# Mutating a minibinder against a Colletotrichum AvrLm4-7 domain protein

A phenylalanine on an exposed β-strand marked the centre of this binding site. The backbone on either side of it offered hydrogen bonds to a partner strand, while its ring formed a hydrophobic patch with a neighbouring helix. The target was the avirulence effector AvrLm4-7 domain-containing protein from the Colletotrichum acutatum species complex, and its partner was a 93-residue minibinder. All structures and binding outcomes here were predicted by computer, and none was measured.

Target sequence: MKPTTFLAVMAIAGSGVNADCFPKGMIGHYGTWLKQKVTAVGADRLSLVCMAIAGAAKEAFVGEESRTFCMQEQDGLKWDFSIKNLNSGNRVLGQAECMSGLSKEAYNCYRGGRTSYWNWEYASDPNAGSCMGK

Starting binder sequence: DSDDDVEELEILLQIVQSKFSGLEGSKSEEVKFLFKIFFRNGEEFEFSVSYNKKKNEEEFKEFLKRTKKLLISLIKILSKVGGKIVFSYDDDD

Predicted structure:
């Protein structure tokens, strides 16, 4: 066993809870594609997703509010990123929390995953089709 | 222009508030906003916000207020990089 993987020491706080990977579905190329910058924005793709979902102004999710962002990886392959406040009260999502939660589902699950952590549900889901319904 | 986009957003939110006011009575309804985002290089993205409106009108007003602030912030950021948002509102099936 190679127990020395120190990576994500801070992210290890949830290491006792595995991502719930989808058993079927499209396989995404998250590790290479997601790290690429969106030229128009000058930020990587996950940062763009979380700029929308978490919001730059720290606008809290109300109870059970869900926010979803779709990006096209290639023809016929899209990614649906989704975060839901599972609590009944208002809750602020930070940029770093958003990126950490979505990346776990994508990096640990090449068919994507959906995991509830405390008060948040994170999903990163590669699907067939187009973001614009094409 | 970003102030035209904000004005369009405010009209949309008034329509949604008018349609869903008074649903407090007997059942909850899903409220969903769908936003298509276009960049000059032809890239397109879709962003949505959904909320299961409960029997609490104050919470619904808070959701609308926060969603407005969220979207205004997003409009401002996107306009700086040549992005445009097209608003749509989907009725329940």
């Amino acid at each position: 066993m190679k127990p020395t993987t120190f990576l994500a020491v801070m992210a290890i706080a949830g290491s006792g809870v595995n991502a719930d990977c989808f058993p079927k579905g499209m396989i995404g190329h998250y590790g290479t594609w997601l790290k690429q910058k969106v030229t128009a924005v000058g930020a990587d793709r996950l940062s763009l997703v979380c700029m929308a979902i978490a919001g730059a102004a720290k606008e809290a999710f109300v109870g059970e509010e869900s926010r979803t962002f779709c990006m096209q990886e290639q023809d016929g392959l899209k990614w649906d990123f989704s975060i839901k406040n599972l609590n009944s009260g208002n809750r602020v999502l930070g940029q770093a929390e958003c990126m950490s939660g979505l990346s776990k589902e994508a990096y640990n699950c090449y068919r994507g995953g959906r995991t509830s952590y405390w008060n948040w549900e994170y999903a990163s889901d590669p699907n067939a089709g187009s973001c614009m319904g094409k | 222009d970003s102030d035209d986009d904000v004005e369009e957003l405010e009209i949309l939110l008034q329509i949604v508030q008018s349609k869903f006011s008074g649903l407090e009575g007997s059942k909850s309804e899903e409220v969903k906003f769908l936003f298509k985002i276009f960049f000059r290089n032809g890239e397109e993205f879709e962003f949505s916000v959904s909320y299961n409106k409960k029997k609490n009108e104050e919470e619904f007003k808070e959701f609308l207020k926060r969603t407005k602030k969220l979207l205004i912030s997003l409009i401002k950021i996107l306009s700086k990089v040549g992005g445009k948002i097209v608003f749509s509102y989907d009725d329940d099936d």

In the starting model, Glu46, Ser48 and Ser50 on the binder's second strand made backbone hydrogen bonds with target Cys70, Thr68 and Ser66, respectively. Binder Phe45 and Phe47 met the central phenylalanine, target Phe69, and the binder's second helix lay against the target loop around Glu59, Ala60 and Val62.

A script chose the mutations. Each mutant was made from, and compared with, the best design so far, called the template.

## F39Y+F47D

Binder Phe39, on the first strand, rested against target Ala40 and Val41. Phe47, on the second, touched target Ala52, Ile53, Arg67, Thr68 and Phe69. With F39Y+F47D, the binder was predicted to bind far more weakly than the template.

The mutant could not be placed reliably on the target. Burying a carboxylate among nonpolar side chains is costly, so Asp47 was a plausible cause, although its effect was not separated from that of Tyr39.

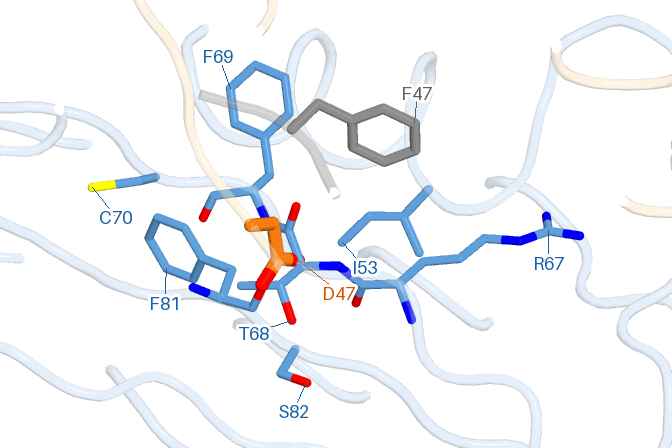
Binder F47D overlaid on the template's pose near target Ile53, Arg67, Thr68 and Phe69, with the old side chain gray, the new one orange and target residues blue. Here and below, any dashes link polar atoms that lie close in one sampled model; some don't hold up in repeat predictions, and the text doesn't count them.

## F39L+F45Q

Binder Phe39 covered target Ala40 and Val41, while Phe45, on the second strand, sat among target Val38, Leu48, Phe69 and Met71. Following F39L+F45Q, the complex showed severely impaired predicted binding.

No dependable arrangement of the two chains emerged. Every target neighbour of Phe45 was hydrophobic, so a glutamine amide there would probably give up water without finding new hydrogen bonds. The smaller Leu39 may have added to the loss.

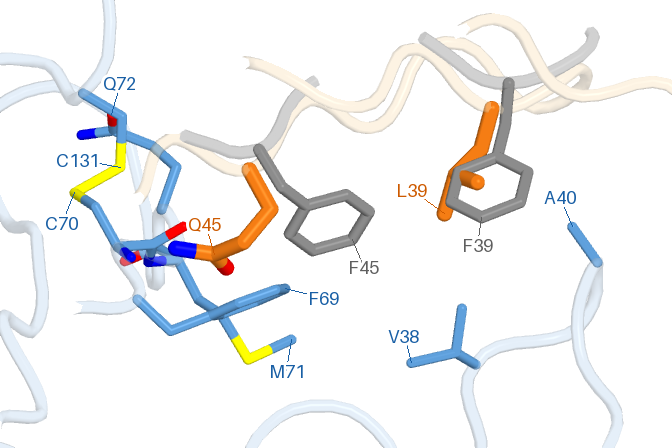
Binder F45Q and F39L overlaid on the template's pose, with target Val38, Ala40, Phe69 and Met71.

## N41W+K69Y

Binder Asn41, in a loop, only grazed target Ala40, and Lys69, on the binder's second helix, lay against target Glu59. The N41W+K69Y change greatly decreased the binder's computed affinity.

The model left the binding position uncertain, so contacts could not explain the result. A bulky indole in the loop and the loss of a positive charge near Glu59 were both possible causes.

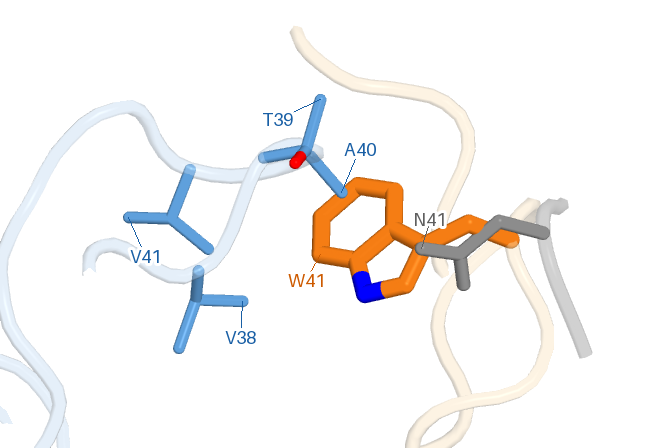
Binder N41W overlaid on the template's pose, beside target Val38, Thr39, Ala40 and Val41.

## F63W+R66Y

On the binder's second helix, Phe63 touched target Val62 and Glu65, and Arg66 touched target Ala60. The predicted outcome of F63W+R66Y was a less stable complex.

Trp63 hydrogen-bonded to target Glu65 but no longer met Val62. Tyr66 spread over target Glu59, Ala60 and Val62 and hydrogen-bonded to Asn90. Meanwhile, binder Phe47 lost target Arg67, and binder Val49 lost target Glu65. The bulky rings may have gained their contacts at the expense of the neighbouring strand's fit.

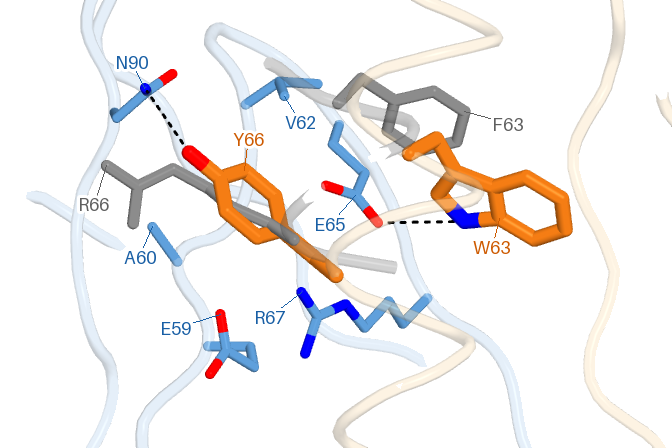
Binder R66Y and F63W with target Glu59, Ala60, Val62, Glu65 and Asn90.

## E62H+F63M

On the same helix, binder Glu62 brushed target Val62 and Asn90, beside Phe63 with its contacts to target Val62 and Glu65. Built from the template, the E62H+F63M mutant was predicted to be much the weaker binder.

It had no trustworthy bound structure. Flexible methionine may have been a poor substitute for a flat ring against the target loop, but His62 could also have contributed.

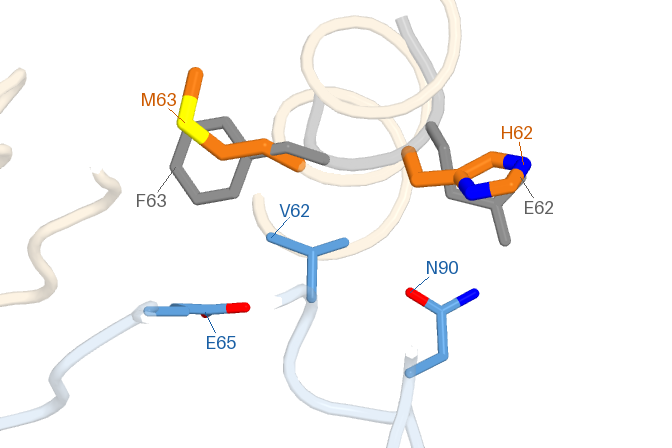
Binder E62H and F63M overlaid on the template's pose, with target Val62, Glu65 and Asn90.

## E44Q+L70M

Binder Glu44, on the second strand, touched target Met132, and Leu70, on the second helix, leaned on target Glu59 and Arg67. When E44Q+L70M was evaluated, its modelled binding was weaker than the template's.

Gln44 and Met70 kept the same partners, so the contacts did not explain the decline. Even two conservative substitutions could carry a cost.

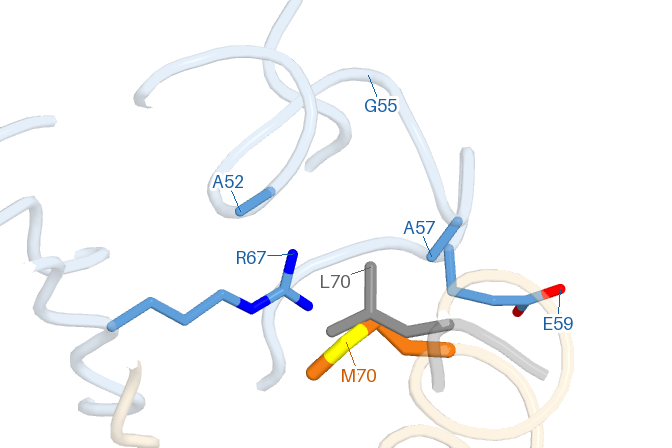
Binder L70M with target Ala52, Gly55, Glu59 and Arg67.

## N41Y+F47R

Binder Asn41 lay just within reach of target Ala40, while Phe47 bridged the target's helix, at Ala52 and Ile53, and its strand around Phe69. Following N41Y+F47R, predicted binding was badly impaired.

The chains found no convincing fit. Arginine, like aspartate earlier, would bring a charge into a largely nonpolar patch, which suggested that neither sign suited position 47. Both mutants carried a second mutation, however.

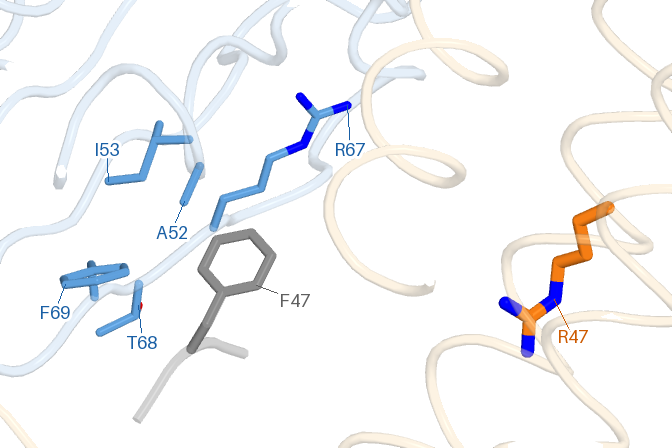
Binder F47R overlaid on the template's pose, among target Ala52, Ile53, Arg67 and Phe69.

## K36R+F63Y

Binder Lys36, on the first strand, touched target Met132, and binder Phe63 met target Val62 and Glu65. The K36R+F63Y change sharply decreased predicted affinity.

Arg36 still touched Met132, while Tyr63 kept Glu65 but lost Val62. Binder Leu70 gained target Gly55, and binder Phe47 lost target Arg67. The helix may have seated less well in this sequence, but these modest shifts neither explained so large a drop nor showed which mutation caused it.

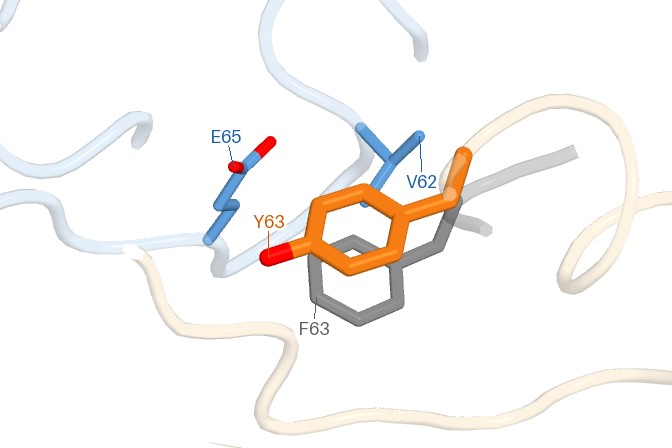
Binder F63Y beside target Val62 and Glu65.

## E43L+S48N

On the binder's second strand, Glu43 made glancing contact with target Val38 and Arg45, and Ser48 paired through its backbone with target Thr68. The computed outcome of E43L+S48N was a strongly destabilized complex.

Its geometry was too uncertain to interpret. Asparagine is generally a poor strand former and might have disturbed the pairing, while Leu43 removed a negative charge near target Arg45.

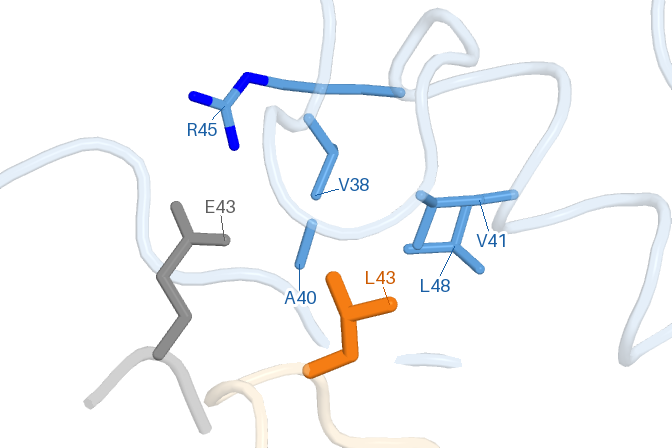
Binder E43L overlaid on the template's pose, near target Val38, Arg45 and Leu48.

## E43L+E46A

Binder Glu43 skimmed target Val38 and Arg45, while Glu46 paired with the backbone of target Cys70 and touched Cys131. The E43L+E46A mutant was predicted to be a weaker binder than the template.

Ala46 kept the backbone bond but lost Cys131, and Leu43 only grazed target Gln72. Binder Glu44 gained a backbone bond to Gln72, yet binder Phe39 left target Ala40 and Val41. Longer strand pairing apparently did not make up for the lost side-chain packing.

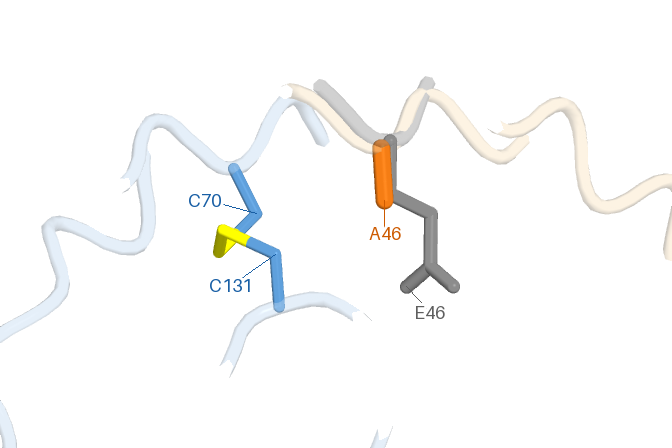
Binder E46A with target Cys70 and Cys131.

## E44R+F45Q

Binder Glu44 rested on target Met132, and its neighbour Phe45 occupied the hydrophobic patch around target Leu48 and Phe69. With E44R+F45Q, the binder was expected to bind far more weakly than the template.

No reliable complex was obtained. Gln45 had now fared badly alongside different mutations, which strengthened the inference that the patch needed a nonpolar partner.

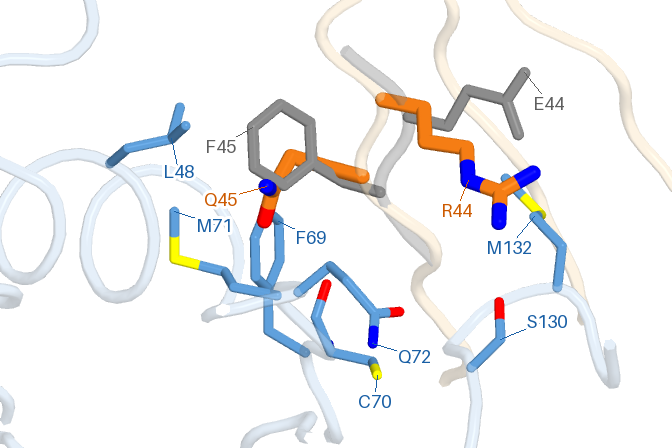
Binder F45Q and E44R overlaid on the template's pose, with target Leu48, Phe69, Met71 and Met132.

## F45Y+S48K

Binder Phe45 contacted target Val38, Leu48, Phe69 and Met71, and binder Ser48 paired with target Thr68. Following F45Y+S48K, the modelled complex showed greatly impaired binding.

Tyr45 lost Val38 but kept the other partners, Lys48 retained the backbone bond, and binder Glu62 settled against target Val62. The patch may have had no place for even an added hydroxyl, though the long, charged Lys48 could also have been responsible.

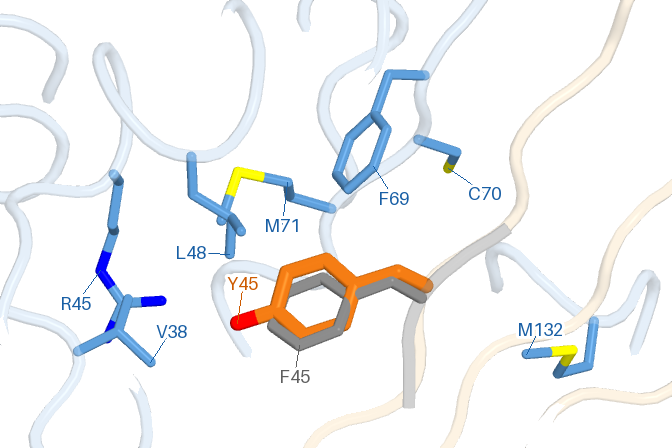
Binder F45Y among target Val38, Leu48, Phe69 and Met71.

## F45Q+S48N

The same binder positions changed again: Phe45, in the hydrophobic patch, and Ser48, opposite target Thr68. The F45Q+S48N change steeply decreased computed affinity.

The binder's placement was unresolved. Each mutation had already appeared in a mutant that fared similarly, and together they may have undermined both hydrophobic packing and strand pairing.

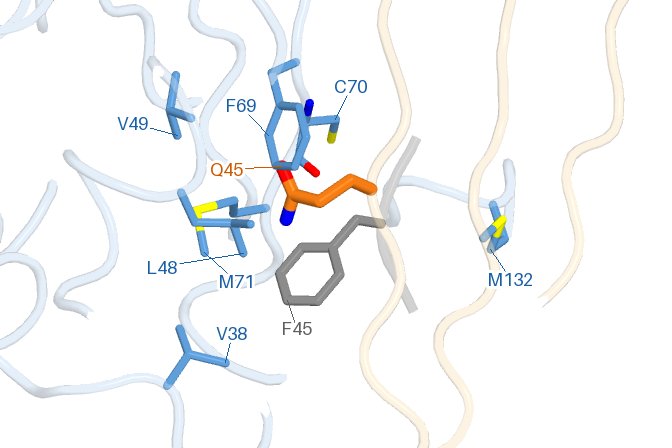
Binder F45Q overlaid on the template's pose, with target Val38, Leu48, Phe69 and Met71.

## R66E+L70Q

On the binder's second helix, Arg66 touched target Ala60, and Leu70 lay against target Glu59 and Arg67. The predicted outcome of R66E+L70Q was a far less stable complex, so the starting design remained the template.

No new contacts could be assigned with confidence. Glu66 might have been repelled by target Glu59, and Gln70 replaced a hydrophobic side chain that may have supported both the interface and the binder's fold.

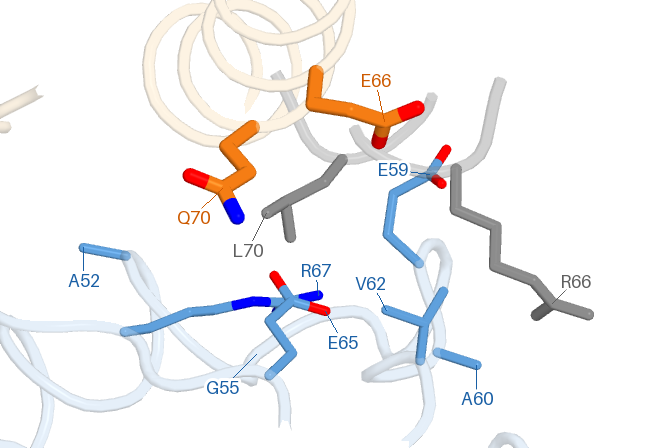
Binder L70Q and R66E with target Glu59, Ala60, Glu65 and Arg67.

## N52P+R66N

Binder Asn52, at the end of the second strand, had no lasting contact with the target, while Arg66 rested on target Ala60. Built from the template, the N52P+R66N mutant was predicted to be the stronger binder, and it became the new template.

Pro52 lay against target Glu64, and Asn66 hydrogen-bonded to the backbone of Ala60. Binder Ser50 and Ser73 gained hydrogen bonds to target Ser66 and Glu59, respectively. Binder Glu62 met target Val62, while binder Lys69 left Glu59. Proline may have stiffened the strand's end, and the short amide seemed suited to the target loop's exposed backbone, but neither mutation was tested alone.

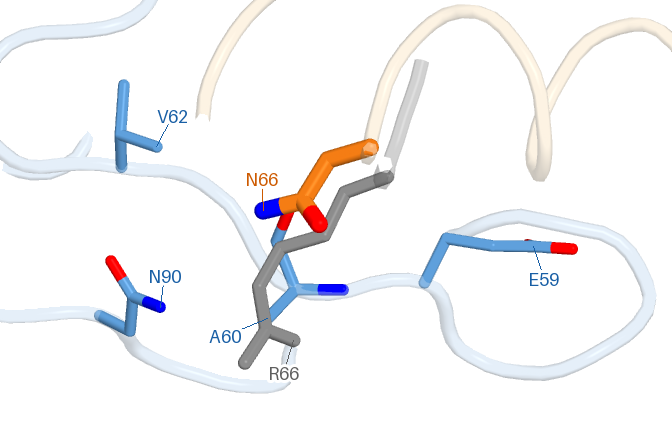
Binder R66N with target Glu59, Ala60, Val62 and Asn90.

## F39L+F47T

In the new template, binder Phe39 touched target Ala40 and Val41, and binder Phe47 touched target Ala52, Ile53 and Phe69. With F39L+F47T, the binder was predicted to bind more weakly, and the template was retained.

Leu39 only brushed target Val38 and Ala40. Thr47 kept Phe69 and hydrogen-bonded to the backbone of target Thr68, but no longer reached the target's helix. Binder Ser48 gained a hydrogen bond to Thr68, and binder Lys69 returned to target Glu59. However, the recently gained bonds from Ser50 and Ser73 disappeared, as did binder Glu46's contact with target Cys131. Threonine suits strands, which may have helped preserve the binding mode, but the smaller side chains probably covered too little hydrophobic surface.

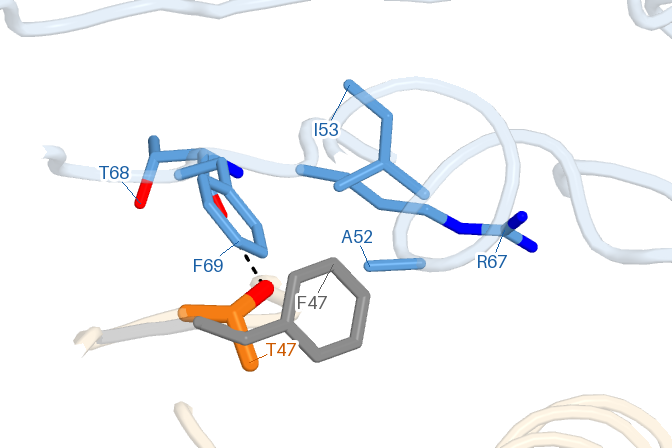
Binder F47T with target Ala52, Ile53, Thr68 and Phe69.

## V49I+F63Y

Binder Val49, on the second strand, touched target Glu65 and Arg67, and Phe63, on the second helix, touched target Val62 and Glu65. Following V49I+F63Y, the complex showed improved predicted binding, and both mutations were kept.

Ile49 retained only Glu65. Tyr63 lay on Val62 and hydrogen-bonded to the backbone of target Gly63. Binder Tyr51 gained target Glu65 and binder Asn66 gained target Val62, while Ser50 lost its extra bond to target Ser66 and binder Glu62 lost target Val62 and Asn90.

F63Y had fared very differently alongside K36R, where it made no bond to Gly63. Ile49, Pro52 or Asn66 may have helped position the tyrosine here, or Arg36 may have caused the earlier loss.

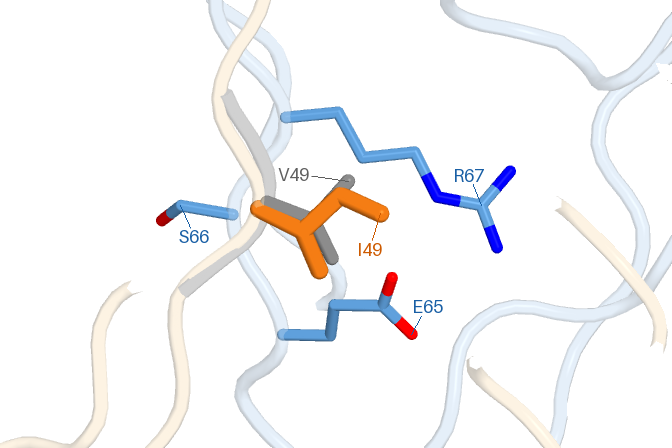
Binder V49I beside target Glu65, Ser66 and Arg67.

## The design carrying V49I+N52P+F63Y+R66N

The best design overall carried V49I+N52P+F63Y+R66N. It was predicted to bind far better than the starting design, and its interface was modelled with confidence.

Final binder sequence: DSDDDVEELEILLQIVQSKFSGLEGSKSEEVKFLFKIFFRNGEEFEFSISYPKKKNEEEFKEYLKNTKKLLISLIKILSKVGGKIVFSYDDDD

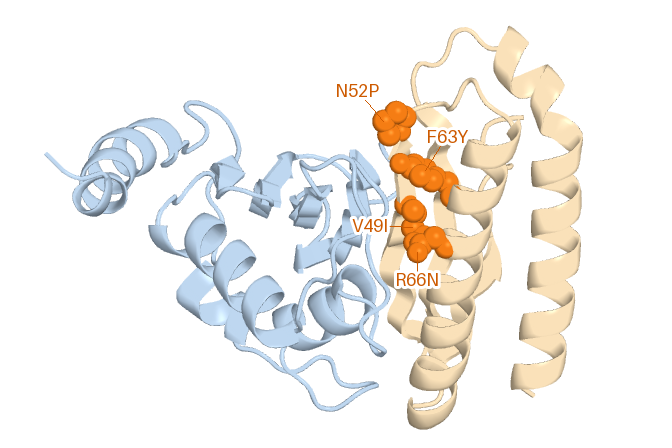
The whole final complex, with the target pale blue, the binder pale orange and the side chains changed by V49I+N52P+F63Y+R66N as orange spheres.

## What the predictions favored

Because mutations came in pairs, the preferences at single positions remained inferences. The predictions favored a binder strand paired through positions 46, 48 and 50 with target Cys70, Thr68 and Ser66. Phenylalanines at binder positions 45 and 47 covered the hydrophobic patch around target Phe69, flanked by binder Phe39 on target Ala40 and Val41 and binder Leu70 on target Glu59 and Arg67.

The gains came along the target stretch from Glu59 to Glu65. There the favored binder had a short amide at 66 and a tyrosine at 63, both bonding to target backbone, together with isoleucine at 49 and proline at 52.

The predictions argued against polar groups at binder position 45, charged or small residues at 47, and asparagine or lysine at 48. They also disfavored mutants that replaced Phe39 or Leu70, trimmed Glu46, or put large rings at 41 or 66. Added hydrogen bonds accompanied better predicted binding only when the binder's central phenylalanines stayed in place.